This note concerns an anti-sigma factor antagonist from Candidatus Glassbacteria and a 76-residue minibinder directed against it.

Target sequence: MTITTHEIDDIAVAEVKGQINFQNTQTLKDLFCELEAKNHKAIVVDLKETEYIDGFGLSVLVNISRNVYKGGGRLSLTSLNRELQRIFSKTKLDRWFDIYETQEEACRSLLKNRSKAAKTA

Starting binder: GDEEEDDLMPILYFLQWAAVEPAIRILRQLRRNGRRDRREVRRILRKLAAAMDDFIEVIEWFIEEAEERRRRRRRR

The predicted pose of the binder on its target:
């Protein structure tokens, strides 16, 4: 698993390549600790090159999202392939995450939503 | 309808995905490594054990969220 990061305005974008599984979940957790330490409140996780996620990978993503939300931030996912869409649909996690087709859509949503107190699924 | 069942379905789907797919991958890794290096098998099992903490936390969170939504909906 390879993760590269960059910024668009105040948004941290993490591009994840490969698989997120029980063997590499700590790498993902360490990245998000660094993003939190840098006070990034808006985060996009781009899964365009993510081939697969197992249940432990899903668990870490859920916990990261919850921690970001508790800290007053927001986290979005983008570019899920067909296999990932199926996984998120079967686990109903597509109802818990904000998912967009592209980084641009996710960034526009994050920049326009100063208050996410409005109802989200 | 009774939304309690709808609130539990994400937990059940998550359990199915978390239990079945990782088990298959671990079995494949153990078959490759079990004859050759017991340290590698032990390393894989330790990584699994560490990953279970996050899994348990998510299951607990799903249960708490389902209970909170049920309480809010039962206001007469």

Every structure, contact and effect on binding described here was computed; nothing was measured in the laboratory.

### Mutant 1: W61F

The first substitution was W61F, in helix 2 of the binder. W61 lay against V62, R66 and W96 of the target. Binding affinity following W61F was predicted to be unchanged, and the starting design remained the running best. F61 kept its contacts with R66 and W96 but lost V62, and the hydrogen bond from binder E21 to target Y52 also disappeared. The smaller ring probably sufficed because it still offered an aromatic face to W96.

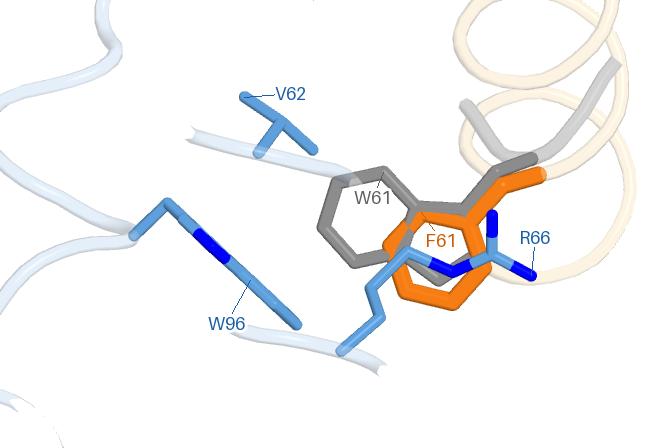
Close-up of W61F near target residues V62, R66 and W96, with the old side chain in gray, the new one in orange and the target's residues in blue. The close-ups each come from a single predicted structure, whose polar contacts are dashed; some don't hold up in repeat predictions, and the text doesn't count them.

### Mutant 2: Y13F/E57N/F62L

This mutant combined one substitution in helix 1 with two in helix 2. Y13 packed on K90, T91 and K92; E57 touched N63 and formed a salt bridge with R66; F62 packed on L93 and W96. With Y13F/E57N/F62L in place, engagement with the target was predicted to be preserved, and the running best was retained. F13 kept K90 and T91, but N57 and L62 made only faint contact with their former partners. Binder R69 also came near target R95, a pairing of like charges. The contacts alone would have suggested a loss, so they do not explain the result.

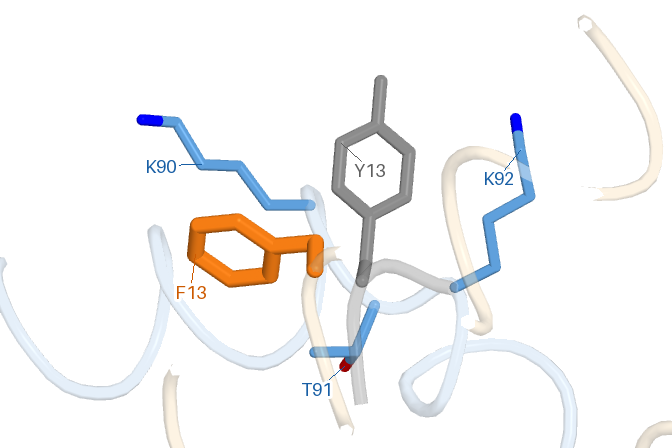
Close-up of Y13F near target residues K90, T91 and K92.

### Mutant 3: E57P/V58A/E65D

Three helix 2 positions were changed together. E57 contacted N63 and bridged to R66, V58 packed on S59 and V62, and E65 lay against W96. Edited by E57P/V58A/E65D, the binder was predicted to bind the target less strongly, and the substitutions were not carried forward. The model did not place any of the three new side chains reliably, so their contacts cannot be described. Proline is poorly suited to the middle of a helix, and E57P may therefore have disturbed helix 2, although the three substitutions were not separated.

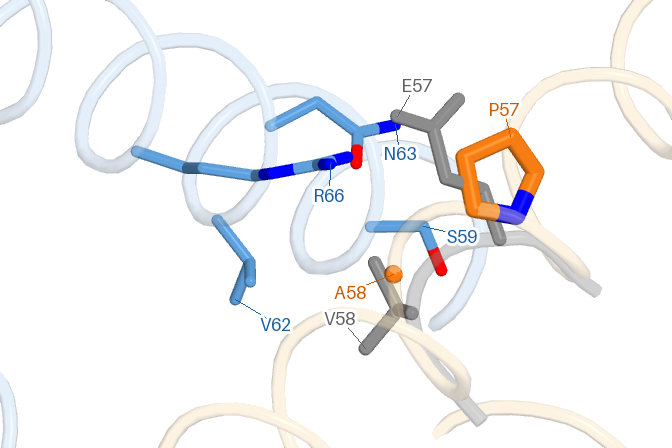
Close-up of E57P and V58A near target residues S59, V62, N63 and R66.

### Mutant 4: P22D

P22, in helix 1, packed on F56 of the target. Binding affinity following P22D was predicted to be unchanged, and the running best stayed as it was. D22 still packed on F56, and its side chain gained a hydrogen bond to the backbone of G55. It also sat close to target D54, which carries the same charge. Contacts from P10 to K92, Y13 to K90 and W17 to Y52 were lost. The new hydrogen bond may have been offset by the like charge and these lost contacts.

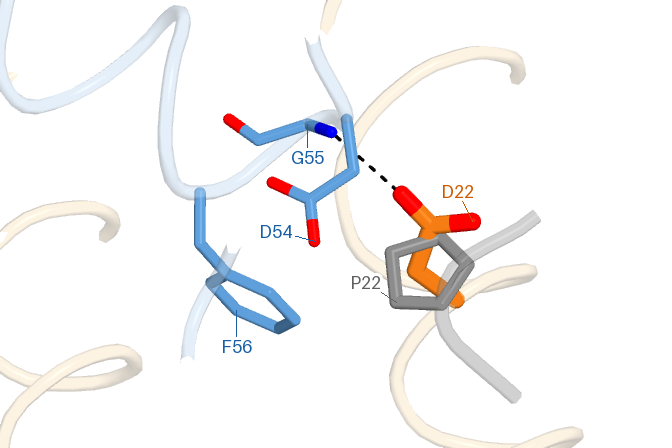
Close-up of P22D near target residues D54, G55 and F56.

### Mutant 5: F14W/E57Y/W61Y

In the running best, F14 of helix 1 packed on L58, S59 and L93. In helix 2, E57 contacted N63 and R66, and W61 covered V62, R66 and W96. With F14W/E57Y/W61Y, the binder's engagement with the target was predicted to be preserved, and none of the three substitutions was kept. The binder shifted on the target. W14 packed on L58, T91 and L93, Y57 on R66 and W96, and Y61 on W96 alone. Binder D7 gained a salt bridge with R95, while Y13 and W17 lost contacts. The gains and losses may simply have balanced.

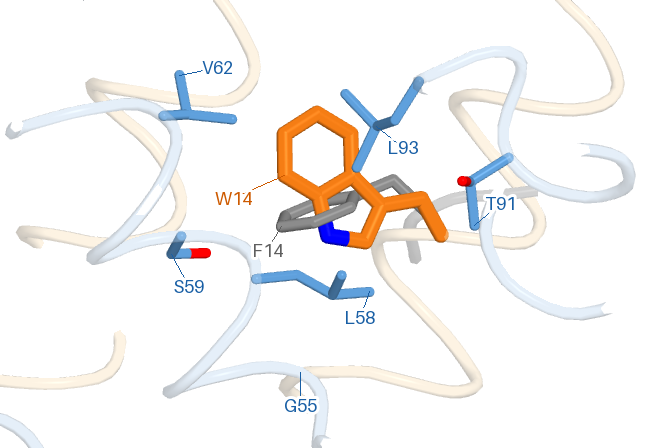
Close-up of F14W near target residues G55, L58, S59, V62, T91 and L93.

### Mutant 6: A18F/P22D/W61F

Two substitutions already tried singly, P22D and W61F, were combined with A18F in helix 1. A18 packed on G55, P22 on F56, and W61 on V62, R66 and W96. Edited by A18F/P22D/W61F, the binder was predicted to bind the target more strongly, and all three substitutions entered the running best. F18 still packed on G55. D22 contacted D54 and F56 and hydrogen-bonded to the backbone of G55, while F61 kept R66 and W96. Since P22D and W61F had each been neutral alone, A18F was the likelier source of the gain, perhaps through its larger nonpolar surface, though a combined effect was not excluded.

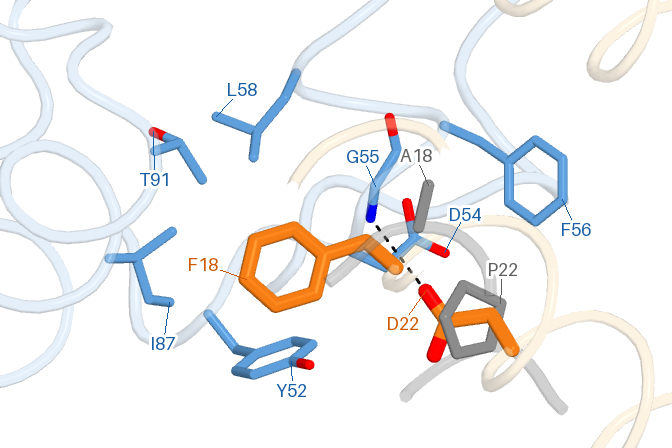
Close-up of A18F and P22D near target residues Y52, D54, G55, F56, L58, I87 and T91.

### Mutant 7: K47D

K47, in helix 2, packed on F22 and Q23, and its side chain hydrogen-bonded to the backbone of Q23. Binding affinity following K47D was predicted to be higher, and D47 was carried forward. D47 kept the packing on F22 and Q23 but lost the hydrogen bond. Elsewhere, F18 gained contact with target D54, and F62 with W96. As the only change, K47D accounted for the predicted gain, but the local contacts do not show why reversing the charge helped.

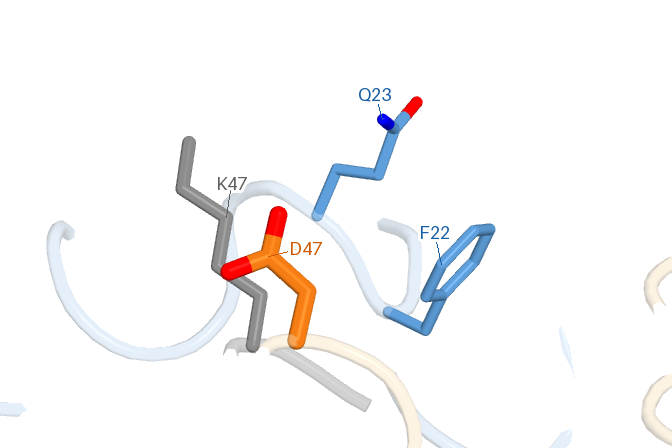
Close-up of K47D near target residues F22 and Q23.

### Mutant 8: I26R/F55L/V58A

I26 of helix 1 packed on F22. In helix 2, F55 packed on F56, and V58 on S59, V62 and N63. With I26R/F55L/V58A, engagement with the target was predicted to be severely impaired, and the running best was unchanged. None of the new side chains could be placed with confidence. A likely contributor was I26R, which put a positive charge where a nonpolar side chain had met the aromatic ring of F22, but the mutant does not isolate it.

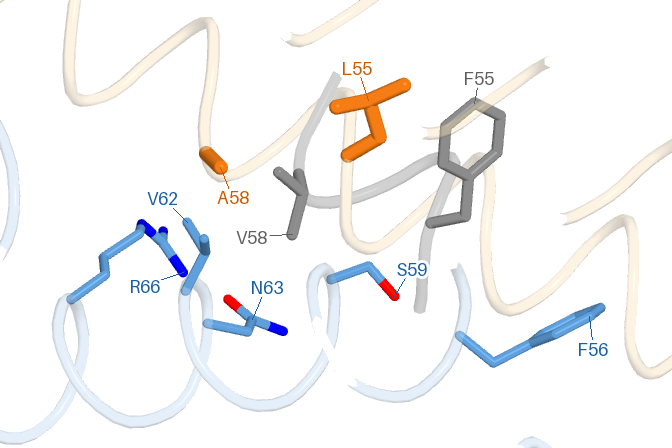
Close-up of F55L and V58A near target residues F56, S59, V62, N63 and R66.

### Mutant 9: D7Q/L15F/I44M

D7 and L15 lay in helix 1, and I44 in helix 2. D7 made slight contact with R95, L15 packed on L58, and I44 packed on F22. Edited by D7Q/L15F/I44M, the binder was predicted to bind the target more strongly, and all three substitutions joined the running best. Q7 and M44 kept the contacts of their predecessors, whereas F15 reached S59 and L93 as well as L58. I26 also gained contact with F56. The wider nonpolar contact of F15 may have helped, but the three contributions were not separated.

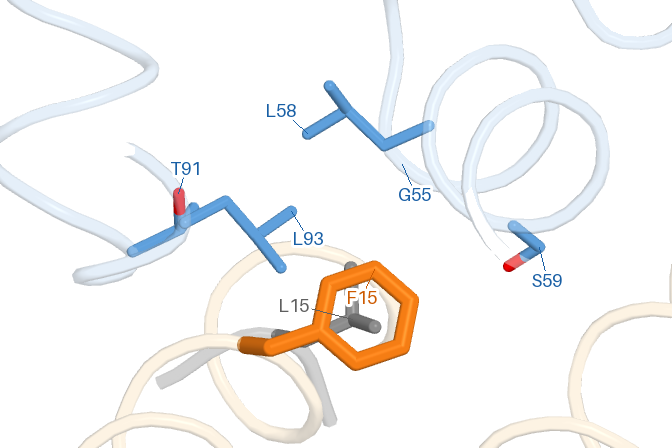
Close-up of L15F near target residues G55, L58, S59, T91 and L93.

### Mutant 10: L48Q/D54H/F55Y

All three substitutions fell in helix 2. L48 packed on F22 and F56, and F55 on F56. Binder D54 formed a salt bridge with target K29, packed on V60 and made a hydrogen bond to N63 through its own backbone. Binding affinity following L48Q/D54H/F55Y was predicted to be far lower, and the running best was kept. Q48 made no lasting contact, and H54 packed on F56 instead of pairing with K29. Y55 held G55 and F56 and added a hydrogen bond to the backbone of F56, but the binder shifted. Loss of the charge pairing with K29 was a plausible contributor.

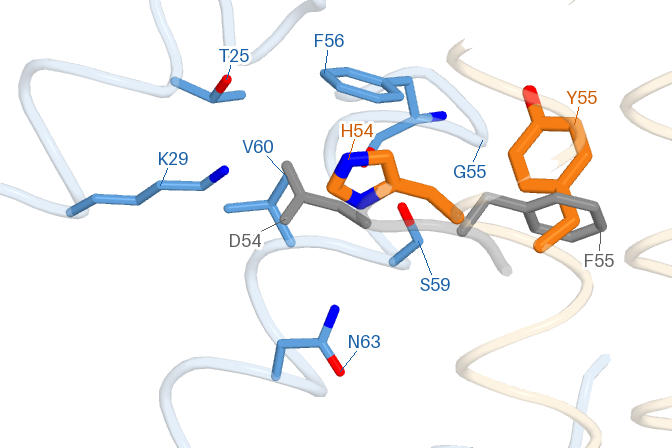
Close-up of D54H and F55Y near target residues T25, K29, G55, F56, S59, V60 and N63.

### Mutant 11: Q7R/F15Y/F18V

These helix 1 substitutions revisited positions changed earlier. Q7 lightly touched R95; F15 packed on L58, S59 and L93; F18 covered D54, G55, L58, I87, K90 and T91. With Q7R/F15Y/F18V, engagement with the target was predicted to be severely impaired, and no substitution was retained. R7 and Y15 made no lasting contact, and V18 kept only G55. The likely reason was the loss of nonpolar contact at positions 15 and 18, whose shares cannot be divided.

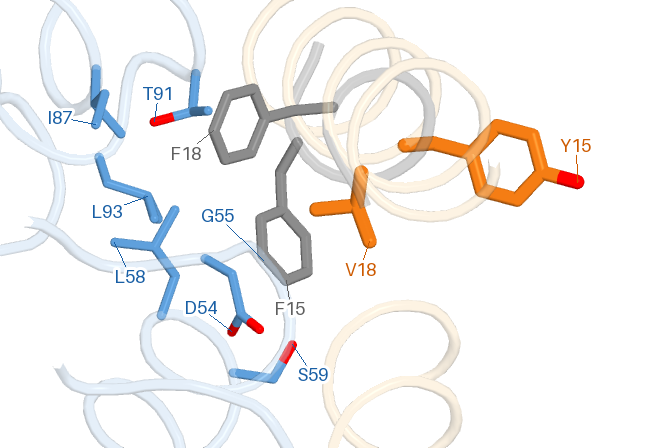
Close-up of F15Y and F18V near target residues D54, G55, L58, S59, I87, T91 and L93.

### Mutant 12: F14H/R35K/A51G

F14 of helix 1 now packed on T91 and K92. R35, also in helix 1, had no lasting contact with the target, and A51 of helix 2 packed on F22 and F56. Edited by F14H/R35K/A51G, the binder was predicted to bind the target more strongly, and the three substitutions were carried forward. H14 held the same two residues as F14, K35 remained without contact, and G51 only grazed F56. These contacts do not account for the improvement, nor do they show which substitution mattered.

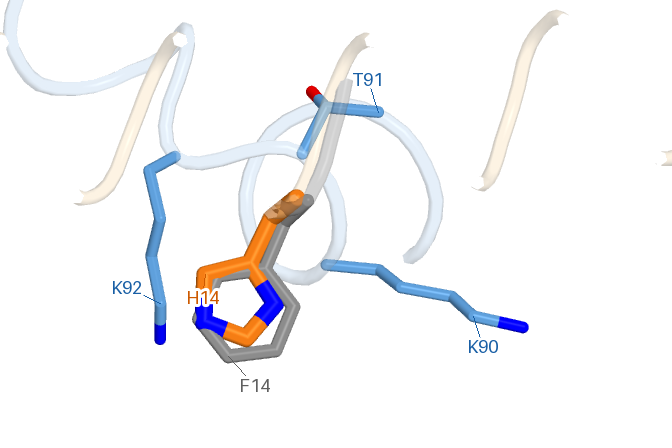
Close-up of F14H near target residues K90, T91 and K92.

### Mutant 13: A23E

A23, in helix 1, made slight contact with F56. Binding affinity following A23E was predicted to be far lower, and A23 was retained. E23 touched F56 just as lightly, so the listed contacts do not show the cause. One possibility is that the larger, charged side chain was poorly tolerated beside the nonpolar ring of F56.

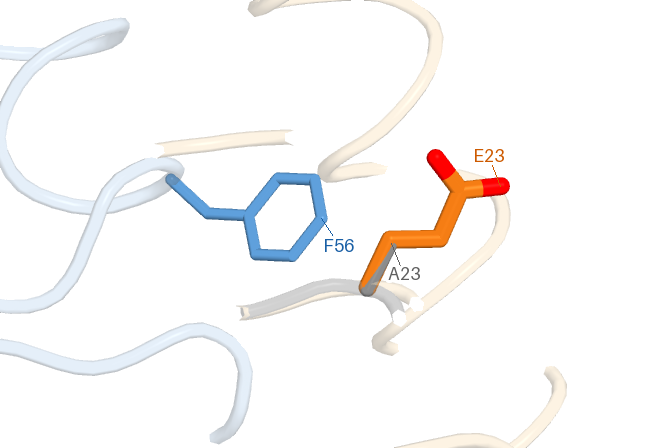
Close-up of A23E near target residue F56.

### Mutant 14: F62L/E68R/R73V

All three positions were in helix 2. F62 packed on V62 and W96 of the target, while E68 and R73 had no lasting contact with it. With F62L/E68R/R73V, engagement with the target was predicted to be severely impaired, and the running best stood. None of the new residues made lasting contact. The loss of the aromatic ring at position 62 may have contributed, but F62L had formed part of the neutral mutant 2, so it cannot be held solely responsible.

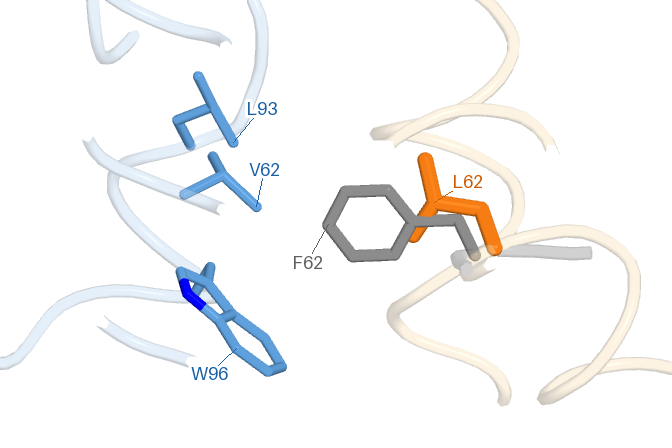
Close-up of F62L near target residues V62, L93 and W96.

### Mutant 15: V58A

V58A, previously seen only in combinations, was tested alone. V58 packed on S59 and V62. Edited by V58A, the binder was predicted to bind the target just as strongly, and V58 was kept in the running best. A58 retained both contacts, its backbone formed a hydrogen bond to N63, and F61 gained contact with V62. The smaller nonpolar side chain was apparently adequate here, which makes V58A an unlikely main cause of the losses in mutants 3 and 8.

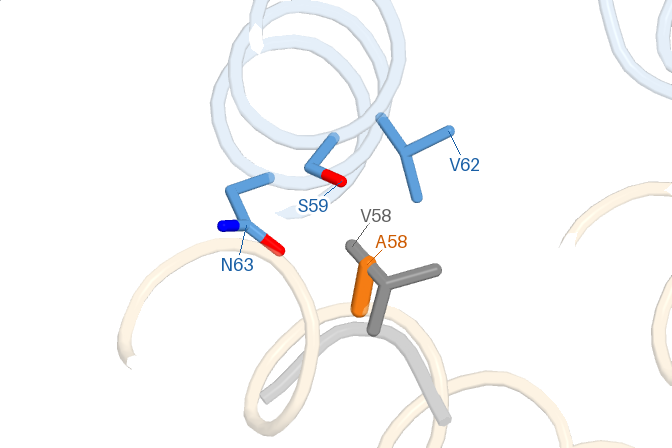
Close-up of V58A near target residues S59, V62 and N63.

### Mutant 16: I63Q

I63, in helix 2, had no lasting contact with the target. Binding affinity following I63Q was predicted to be unchanged, and I63 was retained. Q63 likewise made no lasting contact, which probably explains why the change in polarity had little effect.

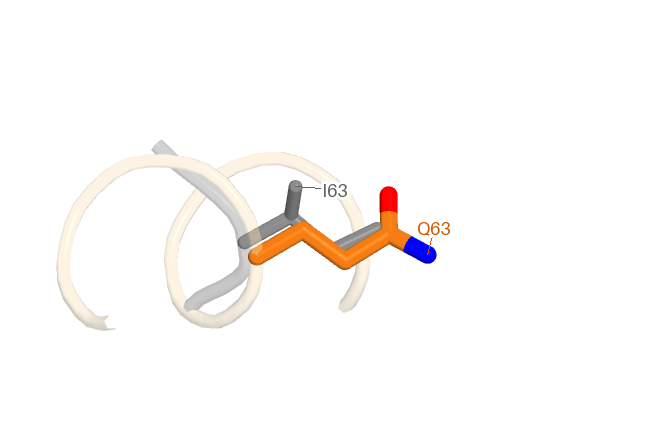
Close-up of I63Q, with no target residue close enough to be drawn.

### Mutant 17: A19Y/D22P/D47L

A19 of helix 1 packed on G55. D22 packed on D54 and hydrogen-bonded to the backbone of G55, and D47 of helix 2 packed on F22 and Q23. With A19Y/D22P/D47L, engagement with the target was predicted to be severely impaired, and the running best was unchanged. Y19 packed on G55 and F56 and gained hydrogen bonds to S59 and the backbone of G55. P22 kept only its packing on D54, and L47 only F22. Loss of the polar side chains at positions 22 and 47 may have outweighed the gains of Y19, but the contacts do not settle the matter.

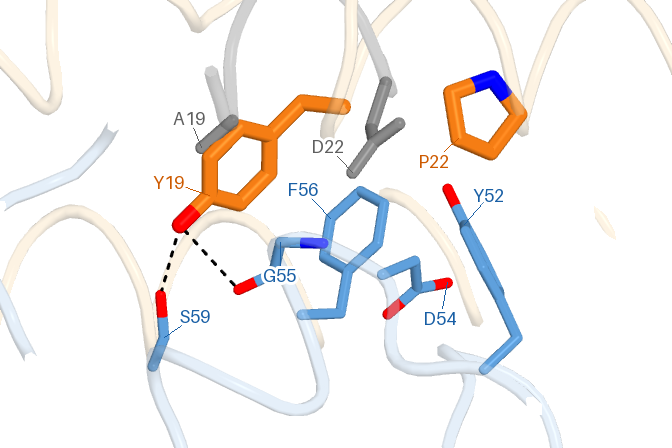
Close-up of A19Y and D22P near target residues Y52, D54, G55, F56 and S59.

### Mutant 18: H14F/A19G/I26V

All three substitutions lay in helix 1. H14 packed on T91 and K92, A19 on G55, and I26 on F22 and F56. Edited by H14F/A19G/I26V, the binder was predicted to bind the target less strongly, and none of the changes was adopted. F14 kept both contacts of H14, but G19 lost G55 and V26 lost F56. The reduced nonpolar contact of the two smaller side chains may have contributed.

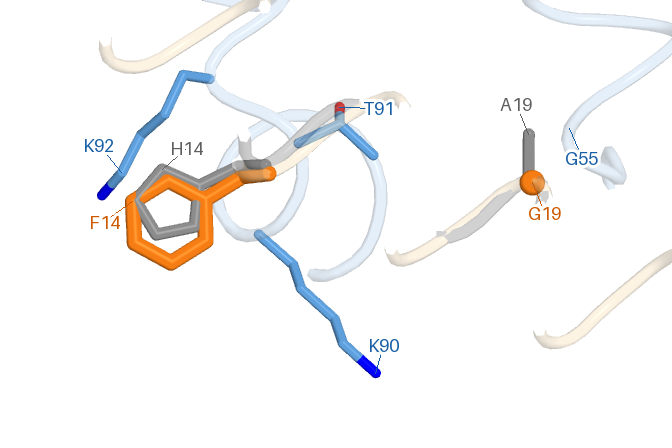
Close-up of H14F and A19G near target residues G55, K90, T91 and K92.

### Final design and requirements of the target

The best design overall was mutant 12, predicted to bind far more strongly than the starting binder. It carried D7Q, F14H, L15F, A18F, P22D, R35K, I44M, K47D, A51G and W61F.

Final binder: GDEEEDQLMPILYHFQWFAVEDAIRILRQLRRNGKRDRREVRRMLRDLAAGMDDFIEVIEFFIEEAEERRRRRRRR

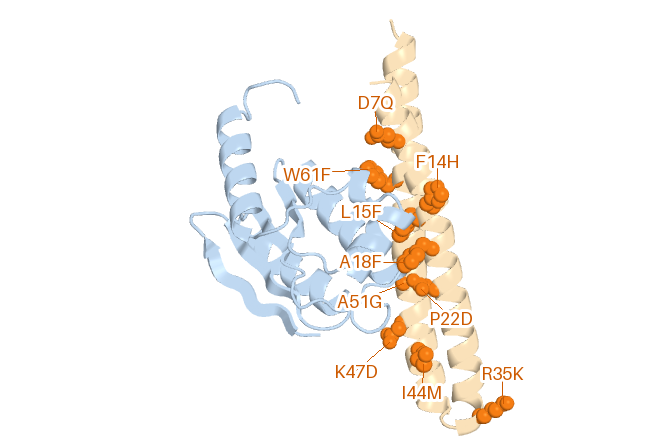
The whole final complex, with the target in pale blue, the binder in pale orange and the side chains that differ from the start as orange spheres.

The predictions favored two binder helices presenting a largely nonpolar surface with a few well-placed polar groups. In helix 1, positions 15 and 18 appeared to want phenylalanine against L58 and its neighbors; tyrosine at 15 and valine at 18 appeared together in a much weaker mutant. Position 26 suited isoleucine against F22 and F56, with both arginine and valine found only in losing combinations. Aspartate at 22 could bond to the backbone of G55, though it was neutral when introduced alone. Position 23 was best left small, since glutamate there was costly by itself.

In helix 2, L48 and F55 met F56, and their replacements appeared only in weaker combinations. D54 was best kept acidic to pair with K29, although its replacement was tested only alongside others. Aspartate at 47 was favored over lysine in a direct comparison. Phenylalanine served as well as tryptophan at 61, and alanine as well as valine at 58. Position 57 tolerated asparagine and tyrosine within neutral combinations, but proline there was best avoided. An aromatic residue at 62 remained the cautious choice, as leucine gave mixed results in combinations.